Interviewer: The surface in question is a patch of helix, strand and loop on a nuclear transport factor 2 family protein from Gammaproteobacteria. The target sequence is: MNDSKKLEHFLHVQVEHWNKGDKEGFLGCYRDIAENGLDIEYVGYPKADPWVTLNAMWDQEREKIRIDILAAIVSGNEAACHHRNNRTTGEPATHTIELYKFENGHLSARYFIGR

The binder is a nanobody, numbered sequentially rather than by an antibody scheme, and it starts as: QVQLVETGGGLVQAGGSLRLSCAASGRTDGIPITAWFRQAPGTEREFVALIIFGFLSFYADSVKGRFVISRDNDKNMAYLQMNSLKSEDTAIYYCGATSRPLSEDLSYEDNMDYWGQGTQVTVSS

Predicted structure:
């Protein structure tokens, strides 16, 4: 599977595992695609260890958020996604724009958090 | 207008634990950043821990591995679990918050828009 197809597959499967509550499947998607490294940035905020971030995000937010992919556009080794994060607690949904770059087994993700 | 109130301070023996709470009230929607700072007598206030979106956390080296910051976004509550306390942890602990992205040109302290009144933590030997 070429890098574009791997990236497209990852974008959908990670959300599928999130929504069905499968933590090992969710983390597994990142392990499988990011063989040579993972970077995660919340734009405008300091970087942290990406695996600590993914675990903490799951533990804190998984039960509170169901994700709809409103758009996912893949071009070569890059992608742009628009997620609507529906909150099960009754609060208004939040939105993110996510930019991905995948090259030589390295995945970089940059998240723009909407209000 | 956002008001922050710290609770949970007190006297504890070295090696013990305390949990601080920071309650936010007022217009708290859209506040992604909560942080803890501390000030010992005769010193400047120093950064302790910061949490963004309830899961992206950062710690001062002096507390890493001993303190855990967390946040319940639904209750507008932030917490600082302090374990393995040492006498040098004695200080007034303050929570701070901001709705703006952090500026690289400012310290974490100078990025905060809102502050609590502080709660005293005293660690005896």
């Amino acid at each position: 599977m070429n890098d574009s197809k791997k990236l497209e597959h990852f974008l959908h499967v990670q959300v599928e595992h999130w929504n069905k509550g499968d933590k090992e499947g969710f983390l597994g998607c990142y392990r499988d695609i990011a063989e040579n490294g993972l970077d995660i940035e919340y734009v405008g905020y300091p970087k942290a260890d990406p695996w600590v971030t993914l675990n903490a995000m799951w533990d804190q937010e998984r039960e509170k958020i169901r994700i709809d992919i409103l758009a996912a556009i893949v071009s070569g080794n890059e992608a742009a996604c628009h997620h609507r994060n529906n909150r099960t607690t009754g609060e208004p949904a939040t939105h993110t724009i996510e930019l991905y770059k995948f090259e030589n087994g390295h995945l970089s993700a940059r998240y723009f958090i909407g209000r | 207008q956002v008001q922050l109130v710290e609770t949970g301070g007190g006297l504890v023996q070295a090696g013990g634990s305390l949990r601080l709470s920071c309650a936010a009230s007022g217009r708290t929607d859209g506040i992604p950043i909560t942080a803890w700072f501390r000030q010992a007598p005769g010193t400047e206030r120093e950064f302790v821990a910061l949490i963004i979106f309830g899961f992206l956390s950062f710690y001062a080296d002096s507390v890493k591995g001993r303190f855990v910051i967390s946040r319940d976004n639904d209750k507008n509550m932030a917490y600082l679990q302090m374990n393995s306390l040492k006498s040098e942890d004695t200080a007034i602990y303050y929570c701070g918050a901001t709705s703006r992205p952090l500026s690289e040109d400012l310290s974490y302290e100078d990025n905060m828009d809102y502050w609590g009144q502080g709660t005293q933590v005293t660690v005896s030997s």

Designer: Every structure and outcome here is a computer prediction, with no binding measurements behind it. Each mutant is compared with the template, the best design up to that point.

Interviewer: Tell me what P to R at position 32 and I to K at 33 in CDR1, with I to T at 52 in CDR2, do to affinity.

Designer: They lower predicted affinity. Hydrophobic side chains become charged or polar, but neither the starting design nor this mutant docks convincingly, so no contact explains the drop.

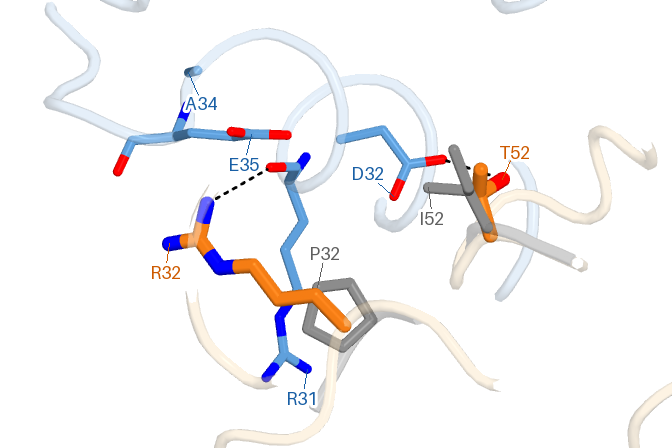
P to R at 32 and I to T at 52 near target R31, D32 and E35, with the old binder overlaid on the new pose, old side chains gray, new ones orange and target residues blue. Each close-up shows one of several predicted models, with close polar atoms joined by dashes; the text counts only contacts that most of the models share.

Interviewer: With F to M at position 53 and F to E at 58 in CDR2, plus Y to Q at 108 in CDR3, is binding tighter or looser?

Designer: Looser, in the prediction. Losing these aromatic rings may cost packing surface, though the pose is too uncertain to tell.

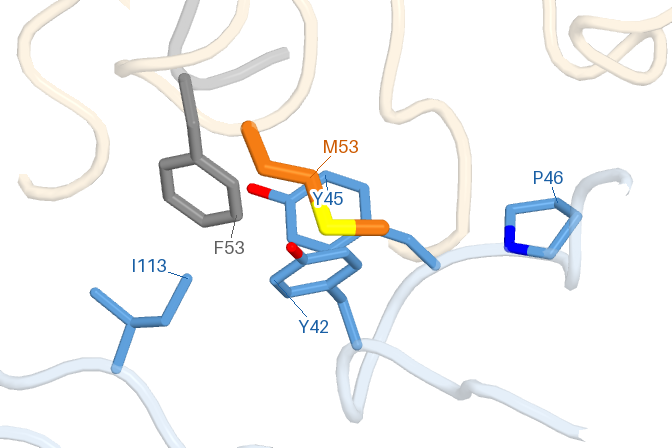
F to M at 53, with target Y42, Y45, P46 and I113.

Interviewer: Predict how P to K at position 32, with F to V at 55 and L to I at 56 in CDR2, affects complex formation.

Designer: It is predicted to be disfavoured. CDR1 gains a charge and CDR2 gains beta-branched side chains, with still no reliable placement on the target.

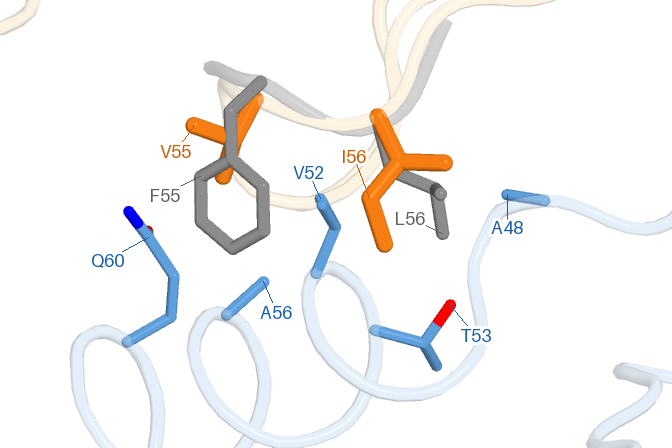
F to V at 55 and L to I at 56 near target T53, A56 and Q60, with the old binder overlaid on the new pose.

Interviewer: What happens to affinity with G to R at position 54 and S to G at 57 in CDR2, plus P to R at 101 in CDR3?

Designer: Predicted affinity falls. The mutant adds positive charge and changes where the loops can flex, but its docking is too doubtful to suggest a cause.

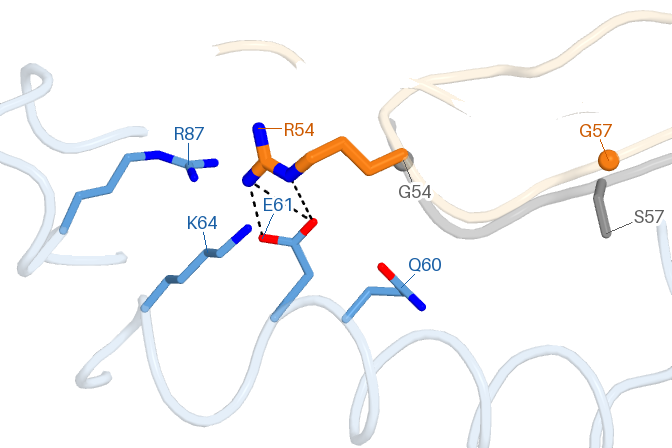
G to R at 54 and S to G at 57, with target Q60, E61, K64 and R87.

Interviewer: Do F to W at position 53 and L to Y at 102 in CDR3 tighten or loosen binding?

Designer: They are expected to loosen it. More aromatic bulk does not settle the binder onto the target.

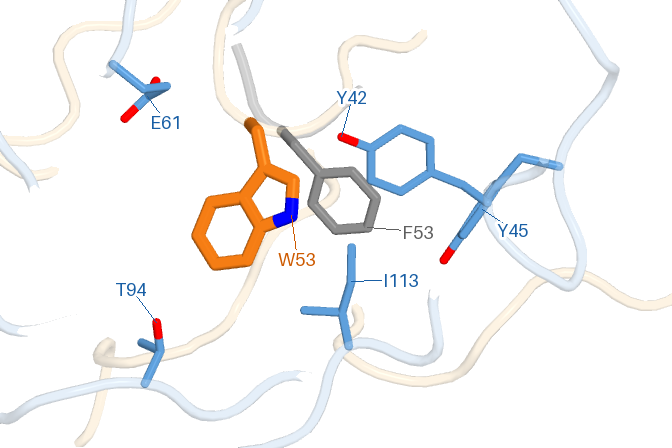
F to W at 53, with target Y42, Y45, E61 and I113.

Interviewer: How does complex formation respond to I to R at position 52 and L to F at 56?

Designer: The prediction disfavours it. CDR2 gains a charge and a ring, without any trustworthy interface to interpret. The starting design remains the template.

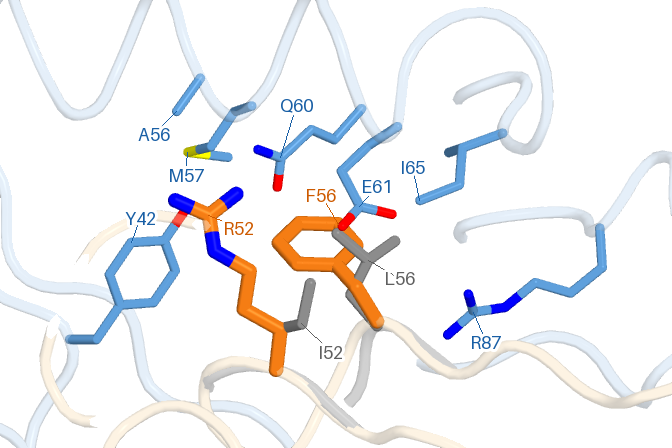
L to F at 56 and I to R at 52 near target Y42, M57 and E61, with the old binder overlaid on the new pose.

Interviewer: Tell me what P to N at position 32 and G to S at 54 do to affinity.

Designer: They raise predicted affinity, and a credible pose appears. The binder's S54 hydrogen-bonds to target E61, while its N32 only grazes target Y45. A small hydroxyl is a natural partner for a carboxylate, but replacing proline and glycine could also reshape the loops, so neither substitution gets sole credit. Both enter the template.

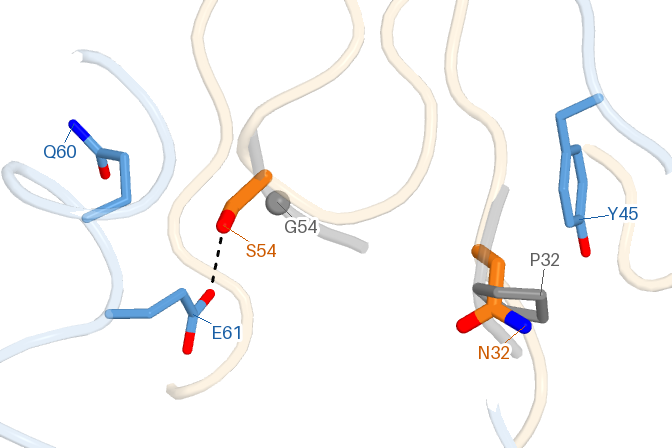
G to S at 54 and P to N at 32, with target Y45, Q60 and E61.

Interviewer: Is binding tighter or looser with D to S at position 29 in CDR1 and I to V at 52?

Designer: Neither; modelled binding is about the same. Position 29 has no lasting contact either way, and valine at 52 rests against target Y45 as isoleucine does, so the extra carbon seems dispensable. The template stays.

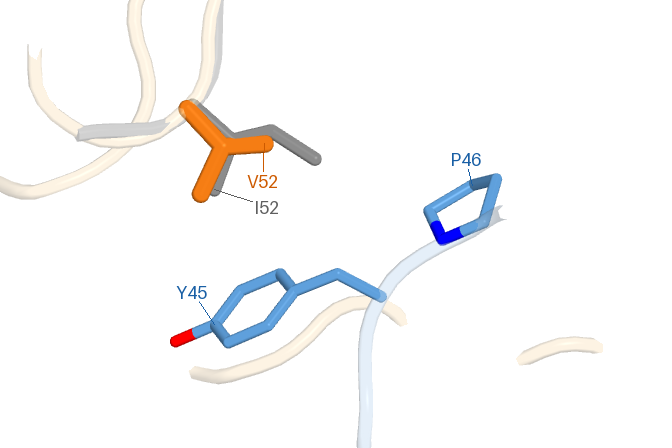
I to V at 52, with target Y45 and P46.

Interviewer: Predict complex formation with D to S at position 29, I to V at 33 and S to D at 103 in CDR3.

Designer: It is predicted to be favoured. Position 33 packs against target Y45 before and after, while 29 and 103 stay out of steady contact. The gains lie elsewhere: binder F55 now meets target T53, and binder L102 meets Y45. The smaller valine may let neighbouring loops settle closer, though its effect is not isolated. All three substitutions are carried forward.

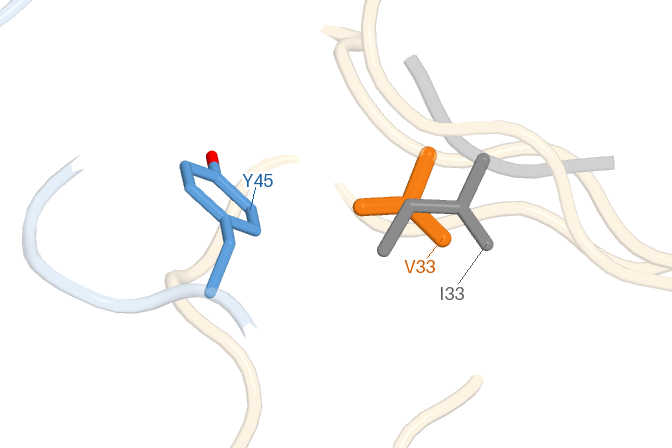
I to V at 33, with target Y45.

Interviewer: What do I to V at position 52 and D to E at 113 in CDR3 do to affinity?

Designer: Predicted affinity rises, and both join the template. The contacts don't explain why: position 52 keeps its packing on target Y45, and binder position 113 makes no stable contact with either side chain. Valine at 52 brought no gain in the earlier mutant, but both its partner substitution and the template differ here.

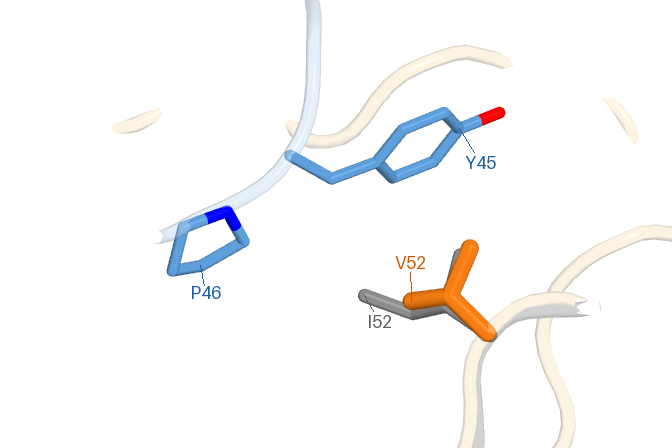
I to V at 52, with target Y45 and P46.

Interviewer: With S to Y at position 54 and F to N at 58, is binding tighter or looser?

Designer: Far looser, by prediction, and the pose becomes unreliable. In the template, S54 hydrogen-bonds to target E61 and F58 lies against the target's P46, K47 and A48. Tyrosine may be too long to make serine's bond, and asparagine lacks a broad nonpolar face to cover that loop. Either could be responsible.

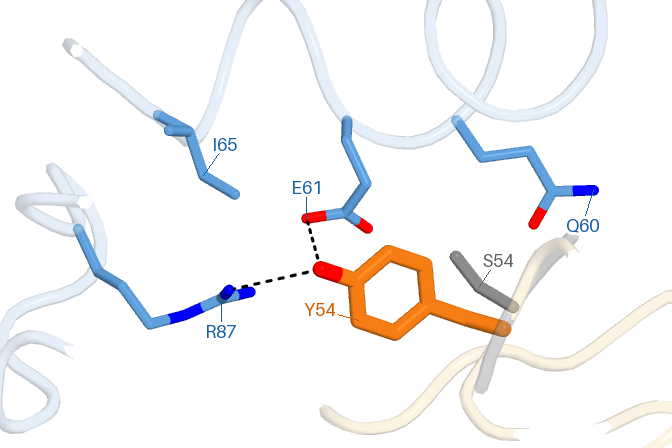
S to Y at 54, with target Q60, E61, I65 and R87.

Interviewer: Predict the effect of F to G at position 53 and S to T at 57 on complex formation.

Designer: It is predicted to be strongly disfavoured, with no dependable pose left. The template's F53 packs against target Y42, Y45 and I113, whereas its S57 has no steady partner. Glycine removes the whole side chain from that hydrophobic cluster, making it the likelier cause.

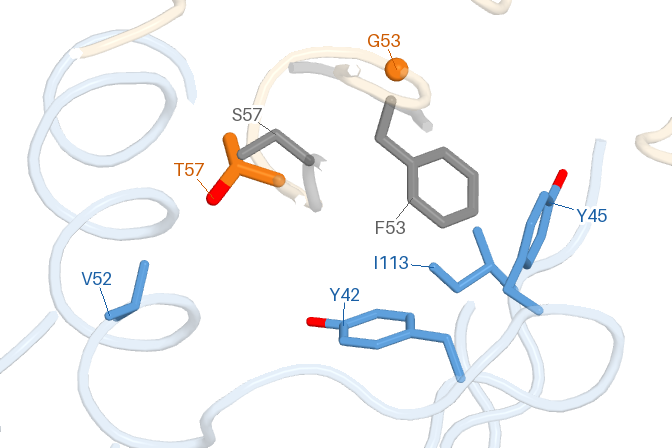
F to G at 53 and S to T at 57, with target Y42, Y45, V52 and I113.

Interviewer: Tell me what D to G at position 105 and N to L at 111, both in CDR3, do to affinity.

Designer: They leave predicted affinity about unchanged. Neither position holds on to the target before or after, which may be why losing a charge and an amide matters little. Neither substitution is kept.

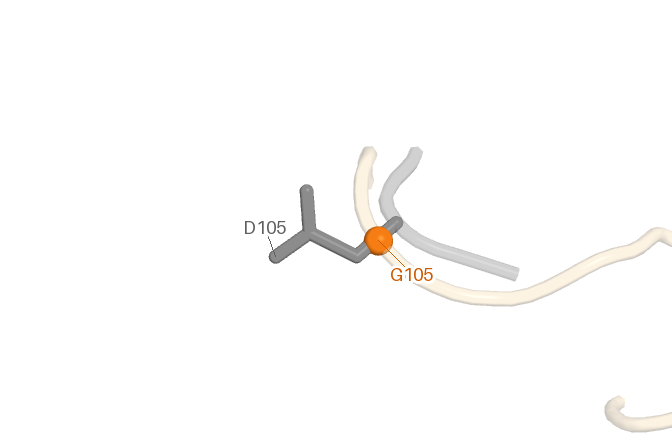
D to G at 105, with no target residue close enough to draw.

Interviewer: Do S to T at position 57, D to G at 105 and L to G at 106 in CDR3 tighten or loosen binding?

Designer: Neither; it is expected to bind about as well. None of these side chains, old or new, engages the target consistently, and this stretch of CDR3 appears to tolerate glycine. The template stands.

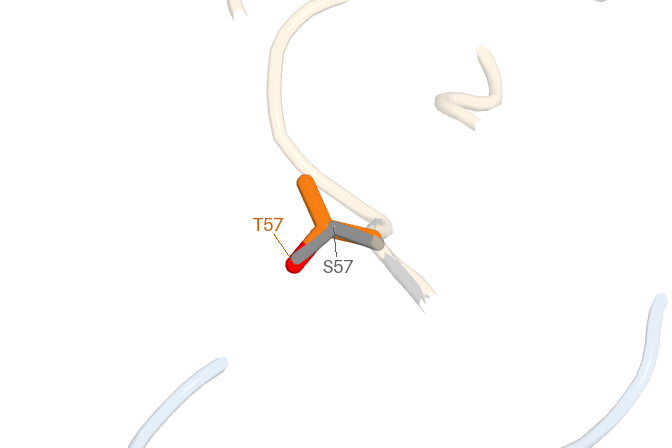
S to T at 57, with no target residue close enough to draw.

Interviewer: And complex formation with just S to T at position 57 and D to G at 105?

Designer: It is predicted to be essentially unaffected, with both positions still free of lasting contacts, so the template holds. Since threonine at 57 is tolerated here, the earlier large loss points more firmly to glycine at 53.

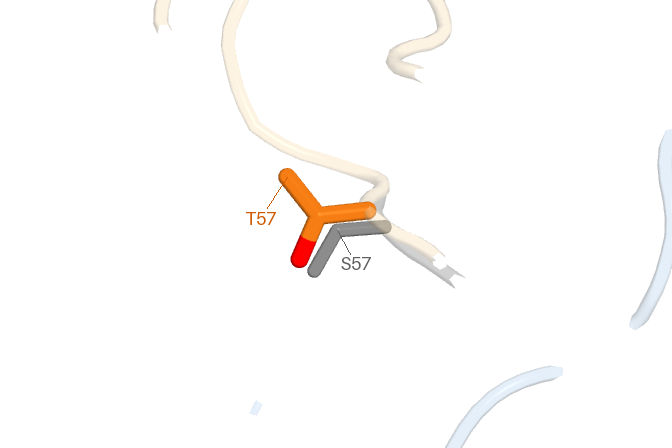
S to T at 57, with no target residue near enough to show.

Interviewer: What do F to L at position 53, F to Y at 55 and S to G at 99 in CDR3 do to affinity?

Designer: They lower predicted affinity, so none is kept. Leucine at 53 retains target Y42 and I113 but loses Y45. Tyrosine at 55 still packs on target Y42, A56, M57 and E61, trades T53 for Q60, and adds a hydrogen bond to Y42. Position 99, previously without a steady partner, gains a backbone hydrogen bond to target R115. Binder Y108 also meets target P46, and binder D74 no longer sits near the like charge of target E91. The lost packing on Y45 and T53 may outweigh all these gains, though the substitutions cannot be separated.

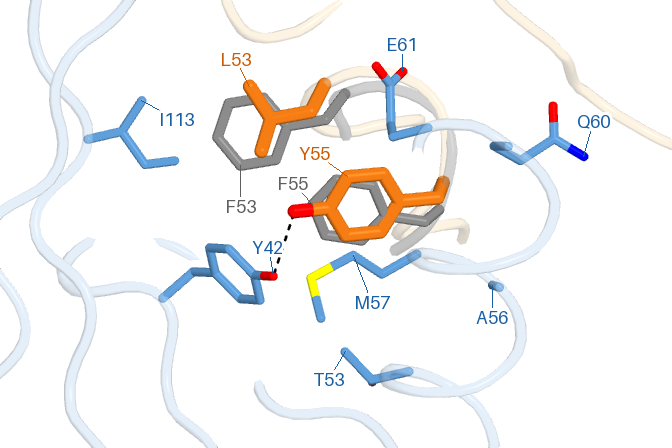
F to Y at 55 and F to L at 53, with target Y42, T53, A56, M57, Q60, E61 and I113.

Interviewer: Which design is best overall?

Designer: The template carrying S29, N32, V33, V52, S54, D103 and E113. It is predicted to bind far better than the start, though its interface is only moderately certain. Its sequence is: QVQLVETGGGLVQAGGSLRLSCAASGRTSGINVTAWFRQAPGTEREFVALIVFSFLSFYADSVKGRFVISRDNDKNMAYLQMNSLKSEDTAIYYCGATSRPLDEDLSYEDNMEYWGQGTQVTVSS

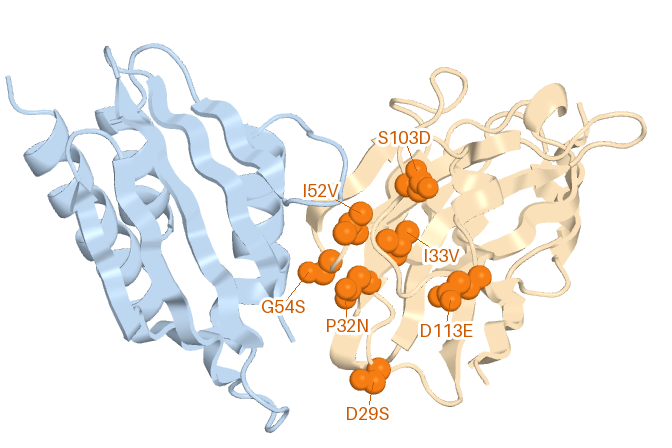
The final complex, with the target pale blue, the binder pale orange and side chains that differ from the start as orange spheres.

Interviewer: What does this target want from a binder?

Designer: The predictions favour hydrophobic cover for the target's Y42 and Y45. Binder V33, V52 and L102 pack around Y45, L56 meets Y42, and F53 spans both and target I113. Phenylalanine also suits binder position 55, against Y42 and the helical residues T53, A56, M57 and E61, and position 58, against the target's loop from P46 to A48.

Polar contacts complete the modelled interface. A small hydroxyl at binder position 54 pairs with target E61, and the acidic framework residue D74 forms salt bridges with target K64 and R87, despite E91 nearby. The backbone of binder L102 hydrogen-bonds to that of target G44, where binder P101 also packs.

Binder positions 57, 105, 106 and 111 seem tolerant. The predictions argue against replacing the phenylalanines at 53, 55 and 58, putting bulk at 54 or placing positive charge at 32, 33 and 52, although each of those changes comes only in combination with others.